# Substitutions in a nanobody against a Desulfobulbaceae low-complexity protein

The nanobody covered the N-terminal helix of a low-complexity protein from Desulfobulbaceae bacterium A2, together with adjoining loops. This surface combined hydrophobic side chains, including a tryptophan, with loop aspartates.

Target sequence: MSGGELKNTVRWLARDCPGCNMELADLRGADLVAADLKGANLRGANLREANLRRAKLQGTNLESAVLEHANLPGADLKGANLRGANLRGANLIRADLTGADLHGADLSGALLEGATGIK

Starting nanobody: EVQLVESGGGLVRAGGSLRLSCAASLRSSDIRILAMGWFRQDPGKEREFVAAITWSLGSTSYPDSVKGRFTISKDNARNAVYLQMNNLKPEDTAVYYCAVATDFYPNRNPFRYWGQGTQVTVSS

Co-folded model of the target and the binder:
């Protein structure tokens, strides 16, 4: 399998990977629309500019993850661990953050219209 | 940890069809399938991706070379995957390998278990 084919395969599998250990994964710009990542470990993962529109992220560990400019409208982040996450400029319009842990998260410039579980 | 048994290969005329089958036997209840797929290989070349399907959502992936001609499907209860190959061309001639992914690895090929392969030969 070529290097480009491998990267595409890894990112394709990430669209359907509940409970997977994806710690420190490079998912920059990945197409993760409606992905099932419930309970996955994404600690320290790089999701900069990833498209997570309507992704299922309930209970996901996103501690220290890079979500700068990530697209998360309508994402389900109920109970997610976002401690220390970089959410600068992220689109969280109508995202559900009920019960999420945002301690130390950087939300500077994030779009939060209709989001729940913030403030 | 995983044994894969392929079947369904053979000789077929150009324009014909074949259906490949593969069943996975898991040696431990701790192993779960994340995805199954098909790869093919000509002698002296690297294995080429052909089709894959994720185990929960059933999301599929195909390269342009087979898109519209090949269809992957699954049977979760039997731990089985199938490849319907239509409008076969001589360039589809290869050994076809079933593969399974049981773990996620961000920088490595997630398909780590492979079958013995089944020959598909397409005559002109």
């Amino acid at each position: 399998m070529s290097g480009g084919e491998l990267k595409n395969t890894v990112r394709w599998l990430a669209r359907d990977c509940p409970g997977c250990n994806m710690e420190l994964a490079d998912l920059r710009g990945a197409d993760l629309v409606a992905a099932d990542l419930k309970g996955a470990n994404l600690r320290g993962a790089n999701l900069r500019e990833a498209n997570l529109r309507r992704a299922k992220l309930q209970g996901t560990n996103l501690e220290s993850a890079v979500l700068e400019h990530a697209n998360l409208p309508g994402a389900d982040l109920k109970g997610a661990n976002l401690r220390g996450a970089n959410l600068r400029g992220a689109n969280l319009i109508r995202a559900d953050l009920t019960g999420a842990d945002l301690h130390g998260a950087d939300l500077s410039g994030a779009l939060l219209e209709g989001a729940t579980g913030i403030k | 940890e995983v044994q894969l048994v392929e079947s369904g290969g053979g000789l077929v005329r150009a324009g014909g069809s074949l259906r490949l089958s593969c069943a996975a036997s898991l040696r431990s209840s701790d192993i779960r399938i994340l995805a199954m797929g098909w790869f093919r290989q000509d002698p002296g070349k690297e294995r080429e991706f052909v089709a894959a399907i994720t185990w929960s959502l059933g999301s599929t992936s195909y390269p342009d070379s087979v898109k519209g001609r090949f269809t992957i499907s699954k049977d979760n209860a039997r731990n089985a995957v199938y490849l319907q190959m239509n409008n076969l061309k001589p360039e589809d001639t290869a050994v076809y390998y079933c593969a399974v992914a049981t773990d996620f690895y961000p920088n490595r090929n997630p398909f780590r278990y492979w079958g013995q392969g089944t020959q598909v030969t397409v005559s002109s």

Numbering is sequential along each chain and follows no antibody scheme. All structures, and every gain, loss or neutral effect described, were computed rather than measured. Each step modified the best nanobody so far, the baseline, and was compared with it.

## Step 1: Leu34Ile + Ser56Arg

Leu34 in CDR1 rested against target Leu13 and Cys20, and the backbone of Ser56 in CDR2 hydrogen-bonded to target Asp16. The pair was predicted to destabilize the complex. Arg56 formed salt bridges with target Asp16 and Asp36, but Ile34 only grazed the surface, so poorer packing may have outweighed the charge pairing.

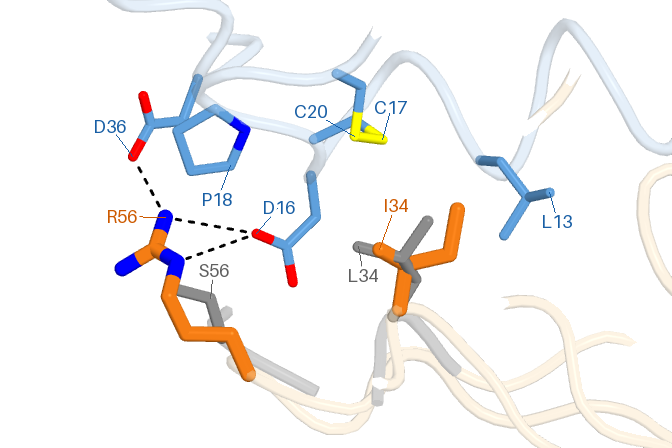
Leu34Ile + Ser56Arg near target Leu13, Asp16 and Asp36, with old side chains gray, new ones orange and target residues blue. Throughout, dashed lines are the polar contacts of just the one model drawn; only those that persist from model to model count as bonds in the text.

## Step 2: Ser56Asp + Arg108Phe

Ser56 bonded to target Asp16, while Arg108 in CDR3 brushed target Leu6 and Val10. By the model, this variant was far less likely to bind. It could not be placed reliably, although repulsion between Asp56 and the target aspartates is a plausible cause.

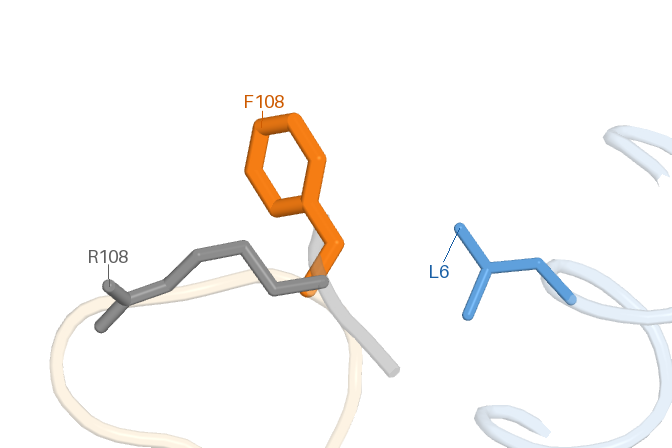
Arg108Phe near target Leu6, with the variant superimposed on the baseline pose.

## Step 3: Leu34Gln + Tyr105Glu

Leu34 contacted target Leu13 and Cys20, and Tyr105 in CDR3 skimmed target Val10. A large destabilization was predicted. Gln34 retained only Cys20, and Glu105 found no lasting partner. Polar groups probably suited this hydrophobic patch poorly.

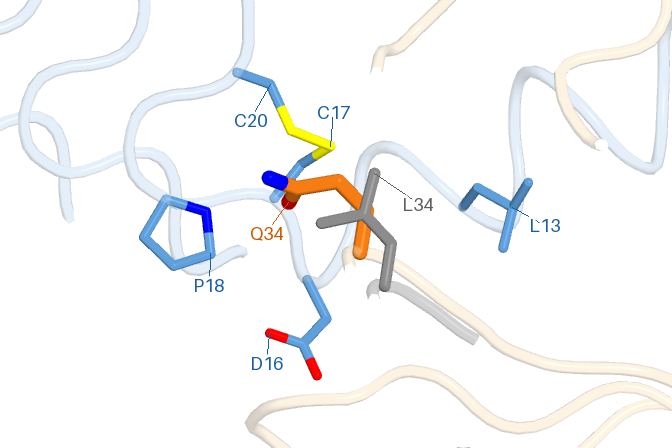
Leu34Gln beside target Leu13 and Cys20.

## Step 4: Phe104Val + Asn107Arg

In CDR3, Phe104 nestled among target Val10, Leu13, Ala14, Cys17, Cys20, Met22 and Ala25, whereas Asn107 just reached target Leu6. The model made binding less likely. Arg107 remained peripheral and Val104 kept only Val10, Leu13 and Met22, suggesting that valine underfilled the pocket.

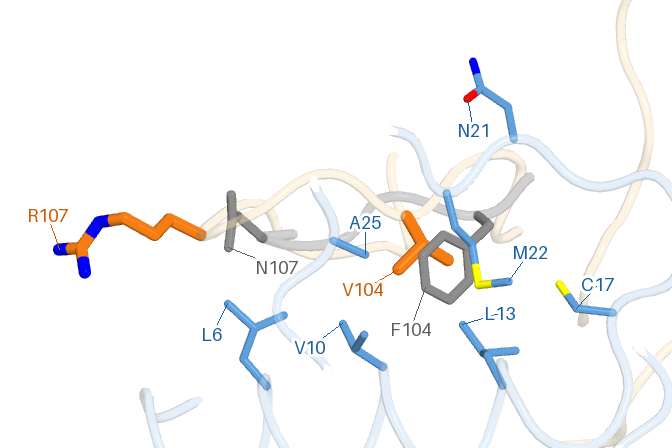
Phe104Val + Asn107Arg with target Leu6, Val10, Leu13 and Met22.

## Step 5: Thr54Lys + Pro110His

Thr54 in CDR2 lay against target Trp12 and hydrogen-bonded to target Asp16; Pro110 in CDR3 covered target Thr9 and Leu13. These substitutions were predicted to destabilize the complex severely. No dependable arrangement emerged, perhaps because larger polar residues fitted badly against the helix.

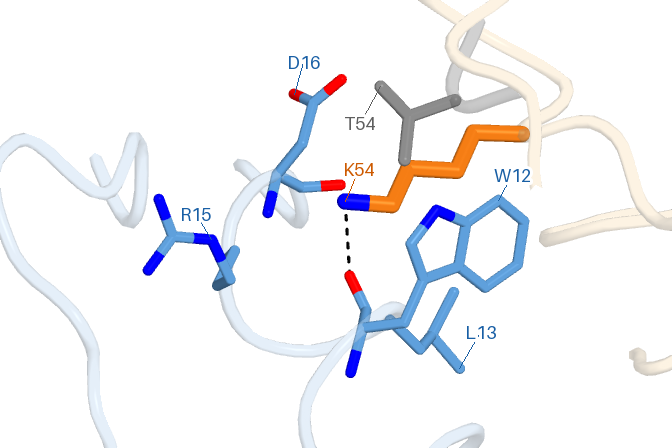
Thr54Lys near target Trp12, Leu13 and Asp16.

## Step 6: Arg32Asn + Leu57Arg

Arg32 in CDR1 hydrogen-bonded to the backbone of target Pro18, and Leu57 in CDR2 leaned on target Asp16 and Asp36. The variant was less likely to bind, by the model. Arg57 gained a salt bridge to Asp16, but Asn32 disengaged, Leu34 lost target Leu13, and Ser56 lost its backbone bond. These losses may have dominated.

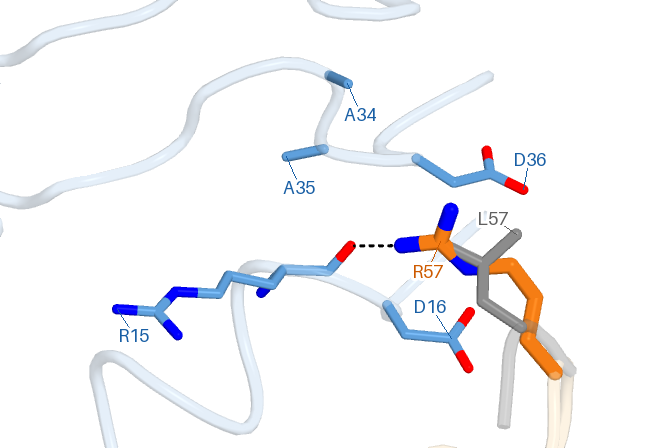
Leu57Arg near target Arg15, Asp16 and Asp36.

## Step 7: Ser56Val + Ser59Lys

Ser56 bonded through its backbone to target Asp16, and nearby Ser59 lightly touched target Trp12. The predicted complex was less stable. Val56 preserved the bond, while Lys59 lay against target Arg15, where like charges may have repelled.

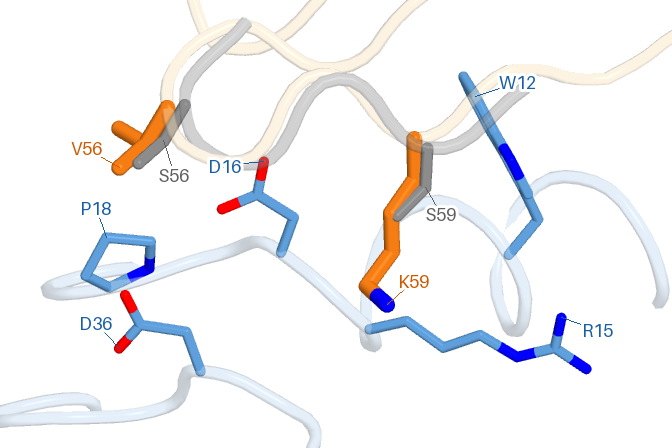
Ser56Val + Ser59Lys with target Trp12, Arg15 and Asp16.

## Step 8: Phe104Tyr + Tyr105Ser

Phe104 occupied the hydrophobic pocket, with Tyr105 at the edge of target Val10. Predicted stability was essentially unchanged, and the starting design remained the baseline. Tyr104 kept most of the packing and hydrogen-bonded to the Val10 backbone, while Ser105 stayed marginal. The pocket apparently accepted either aromatic ring.

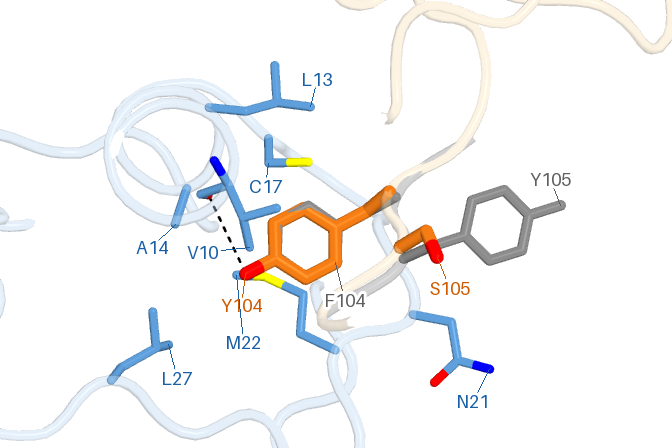
Phe104Tyr + Tyr105Ser among target Val10, Leu13, Ala14 and Met22.

## Step 9: Leu57Arg + Arg108Gly

Leu57 sat against target Asp16 and Asp36, and Arg108 grazed target Leu6 and Val10. The pair was predicted to stabilize the complex and entered the baseline. Arg57 formed a salt bridge with Asp16 and hydrogen bonds to the backbones of target Arg15 and Ala34, despite approaching target Lys56. Gly108 remained peripheral. The contrast with step 6 could reflect keeping Arg32, removing Arg108, or both.

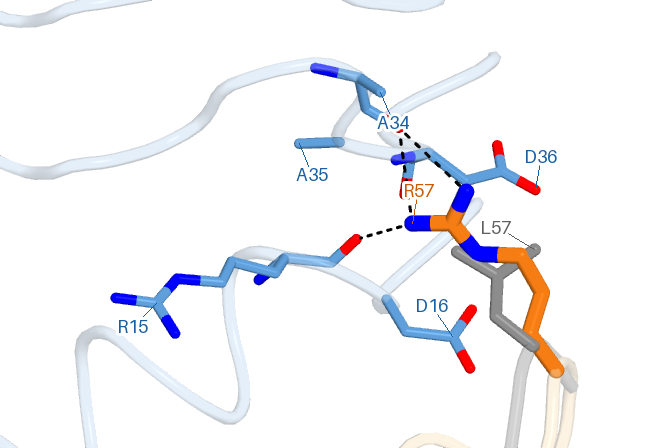
Leu57Arg with target Arg15, Asp16 and Ala34.

## Step 10: Ile53Met + Arg57Val

Ile53 in CDR2 skimmed target Trp12, while Arg57 engaged target Arg15, Asp16 and Ala34. Binding became far less likely in the model. Met53 added no contact, Val57 kept only backbone bonding and packing with Asp16, and nanobody Leu34 and Ala35 lost their helix contacts. Removing arginine's polar interactions probably contributed.

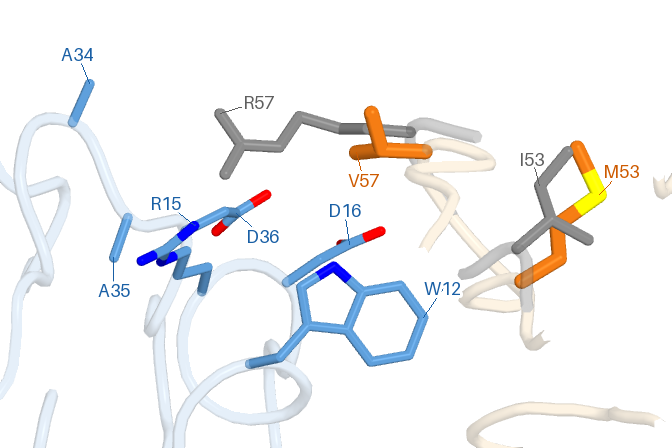
Ile53Met + Arg57Val near target Trp12, Arg15 and Asp16.

## Step 11: Arg57Asn + Phe111Tyr

Arg57 paired with target Asp16, and Phe111 in CDR3 rested on target Thr9. The model predicted strong destabilization. The binding geometry was too uncertain to explain this, though neutral asparagine could not have preserved the salt bridge.

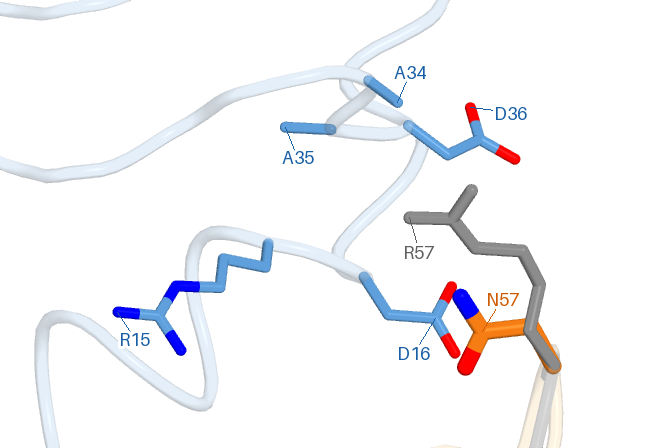
Arg57Asn near target Asp16 and Asp36, with the variant overlaid on the baseline pose.

## Step 12: Ser56Ile + Phe111Tyr

In this baseline, Ser56 only brushed target Asp16 and Pro18, and Phe111 contacted target Thr9. The variant was much less likely to bind, by the model. Both replacements kept similar contacts, offering no direct explanation. Nanobody Ala35 lost target Trp12 and Arg57 lost its bond to target Arg15, suggesting a shifted interface.

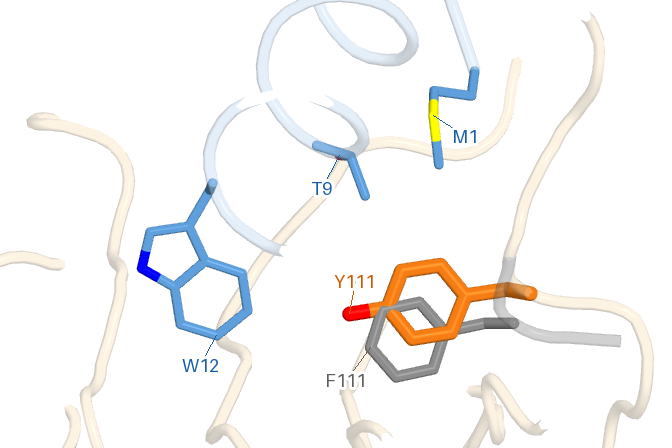
Phe111Tyr with target Met1, Thr9 and Trp12.

## Step 13: Ser56Arg + Ser61Leu

Ser56 lay loosely beside target Asp16 and Pro18, and Ser61 in CDR2 met target Trp12. Stabilization was predicted, and both substitutions were carried forward. Arg56 formed salt bridges with target Asp16 and Asp36, although Arg57 gave up its own. Leu61 spanned target Thr9 and Trp12. Charge pairing and broader helix coverage may both have helped, with Leu34 intact, unlike in step 1.

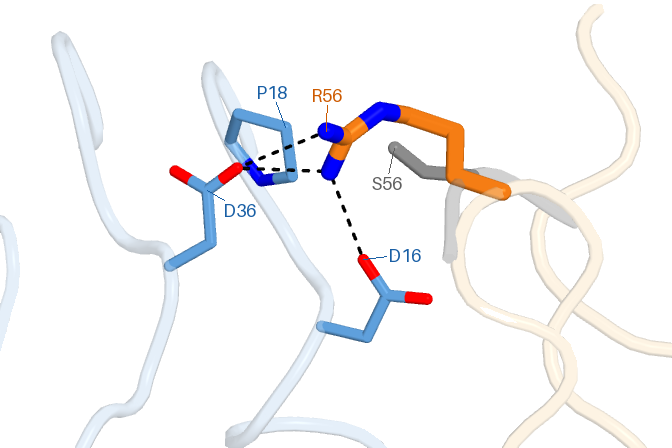
Ser56Arg beside target Asp16, Pro18 and Asp36.

## Step 14: Thr54Met + Gly108Ser

Thr54 contacted target Trp12 and hydrogen-bonded to target Asp16, while Gly108 hardly reached target Leu6 and Val10. By the model, the variant was more likely to bind, and it became the baseline. Met54 gave up the hydrogen bond but extended to target Leu13, Arg57 regained its salt bridge, and Ser108 stayed marginal. Flexible, nonpolar methionine plausibly filled space along the helix.

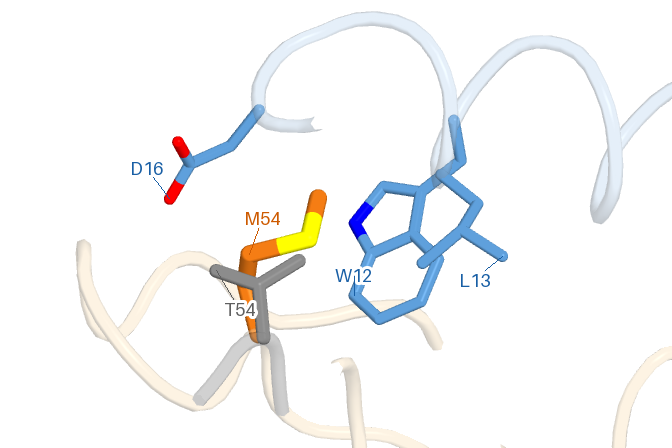
Thr54Met with target Trp12, Leu13 and Asp16.

## Step 15: Ala35Thr + Ala52Gly

Ala35 in CDR1 and Ala52 in CDR2 both sat against target Trp12. Their replacement was predicted to destabilize the complex and was not retained. Thr35 also reached target Leu13, but Gly52 scarcely met Trp12, and Leu61 lost target Thr9. Deleting the methyl group at position 52 may have loosened the fit.

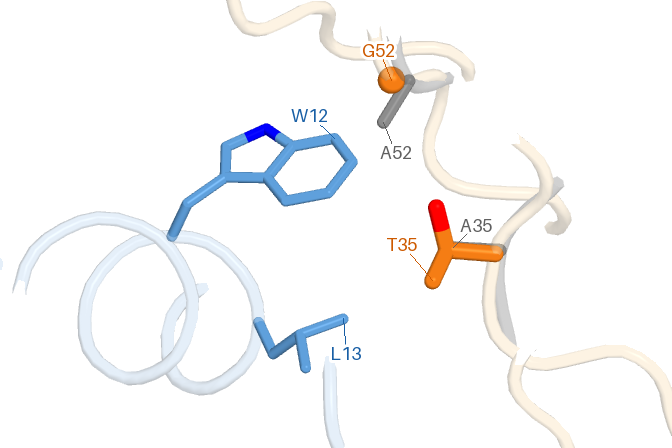
Ala35Thr + Ala52Gly beside target Trp12 and Leu13.

## The resulting design

The best design came from step 14 and carried Thr54Met + Ser56Arg + Leu57Arg + Ser61Leu + Arg108Ser. By the model, it was far more likely to bind than the starting nanobody, and its interface was predicted with confidence.

Final nanobody: EVQLVESGGGLVRAGGSLRLSCAASLRSSDIRILAMGWFRQDPGKEREFVAAIMWRRGSTLYPDSVKGRFTISKDNARNAVYLQMNNLKPEDTAVYYCAVATDFYPNSNPFRYWGQGTQVTVSS

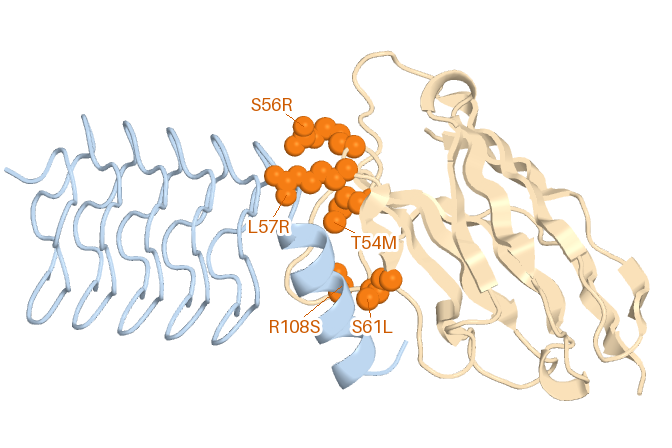
The final complex, with the target pale blue, the nanobody pale orange and side chains that differ from the start shown as orange spheres.

## What the predictions favored

Against the target helix and its neighboring pocket, the predictions favored close nonpolar packing: an aromatic ring at nanobody position 104, leucine at 34 and 61, methionine at 54, and retention of Ala35, Ala52 and Pro110. Against the acidic loops, they favored arginines at 56 and 57 facing target Asp16 and Asp36, with Arg32 kept for the backbone of target Pro18.

Changes to avoid included a small residue at nanobody position 104, isoleucine or glutamine at 34, aspartate or a branched hydrophobic residue at 56, lysine at 54 or 59, valine or asparagine at 57, and tyrosine at 111. Because substitutions were made in pairs, these individual preferences remain inferences.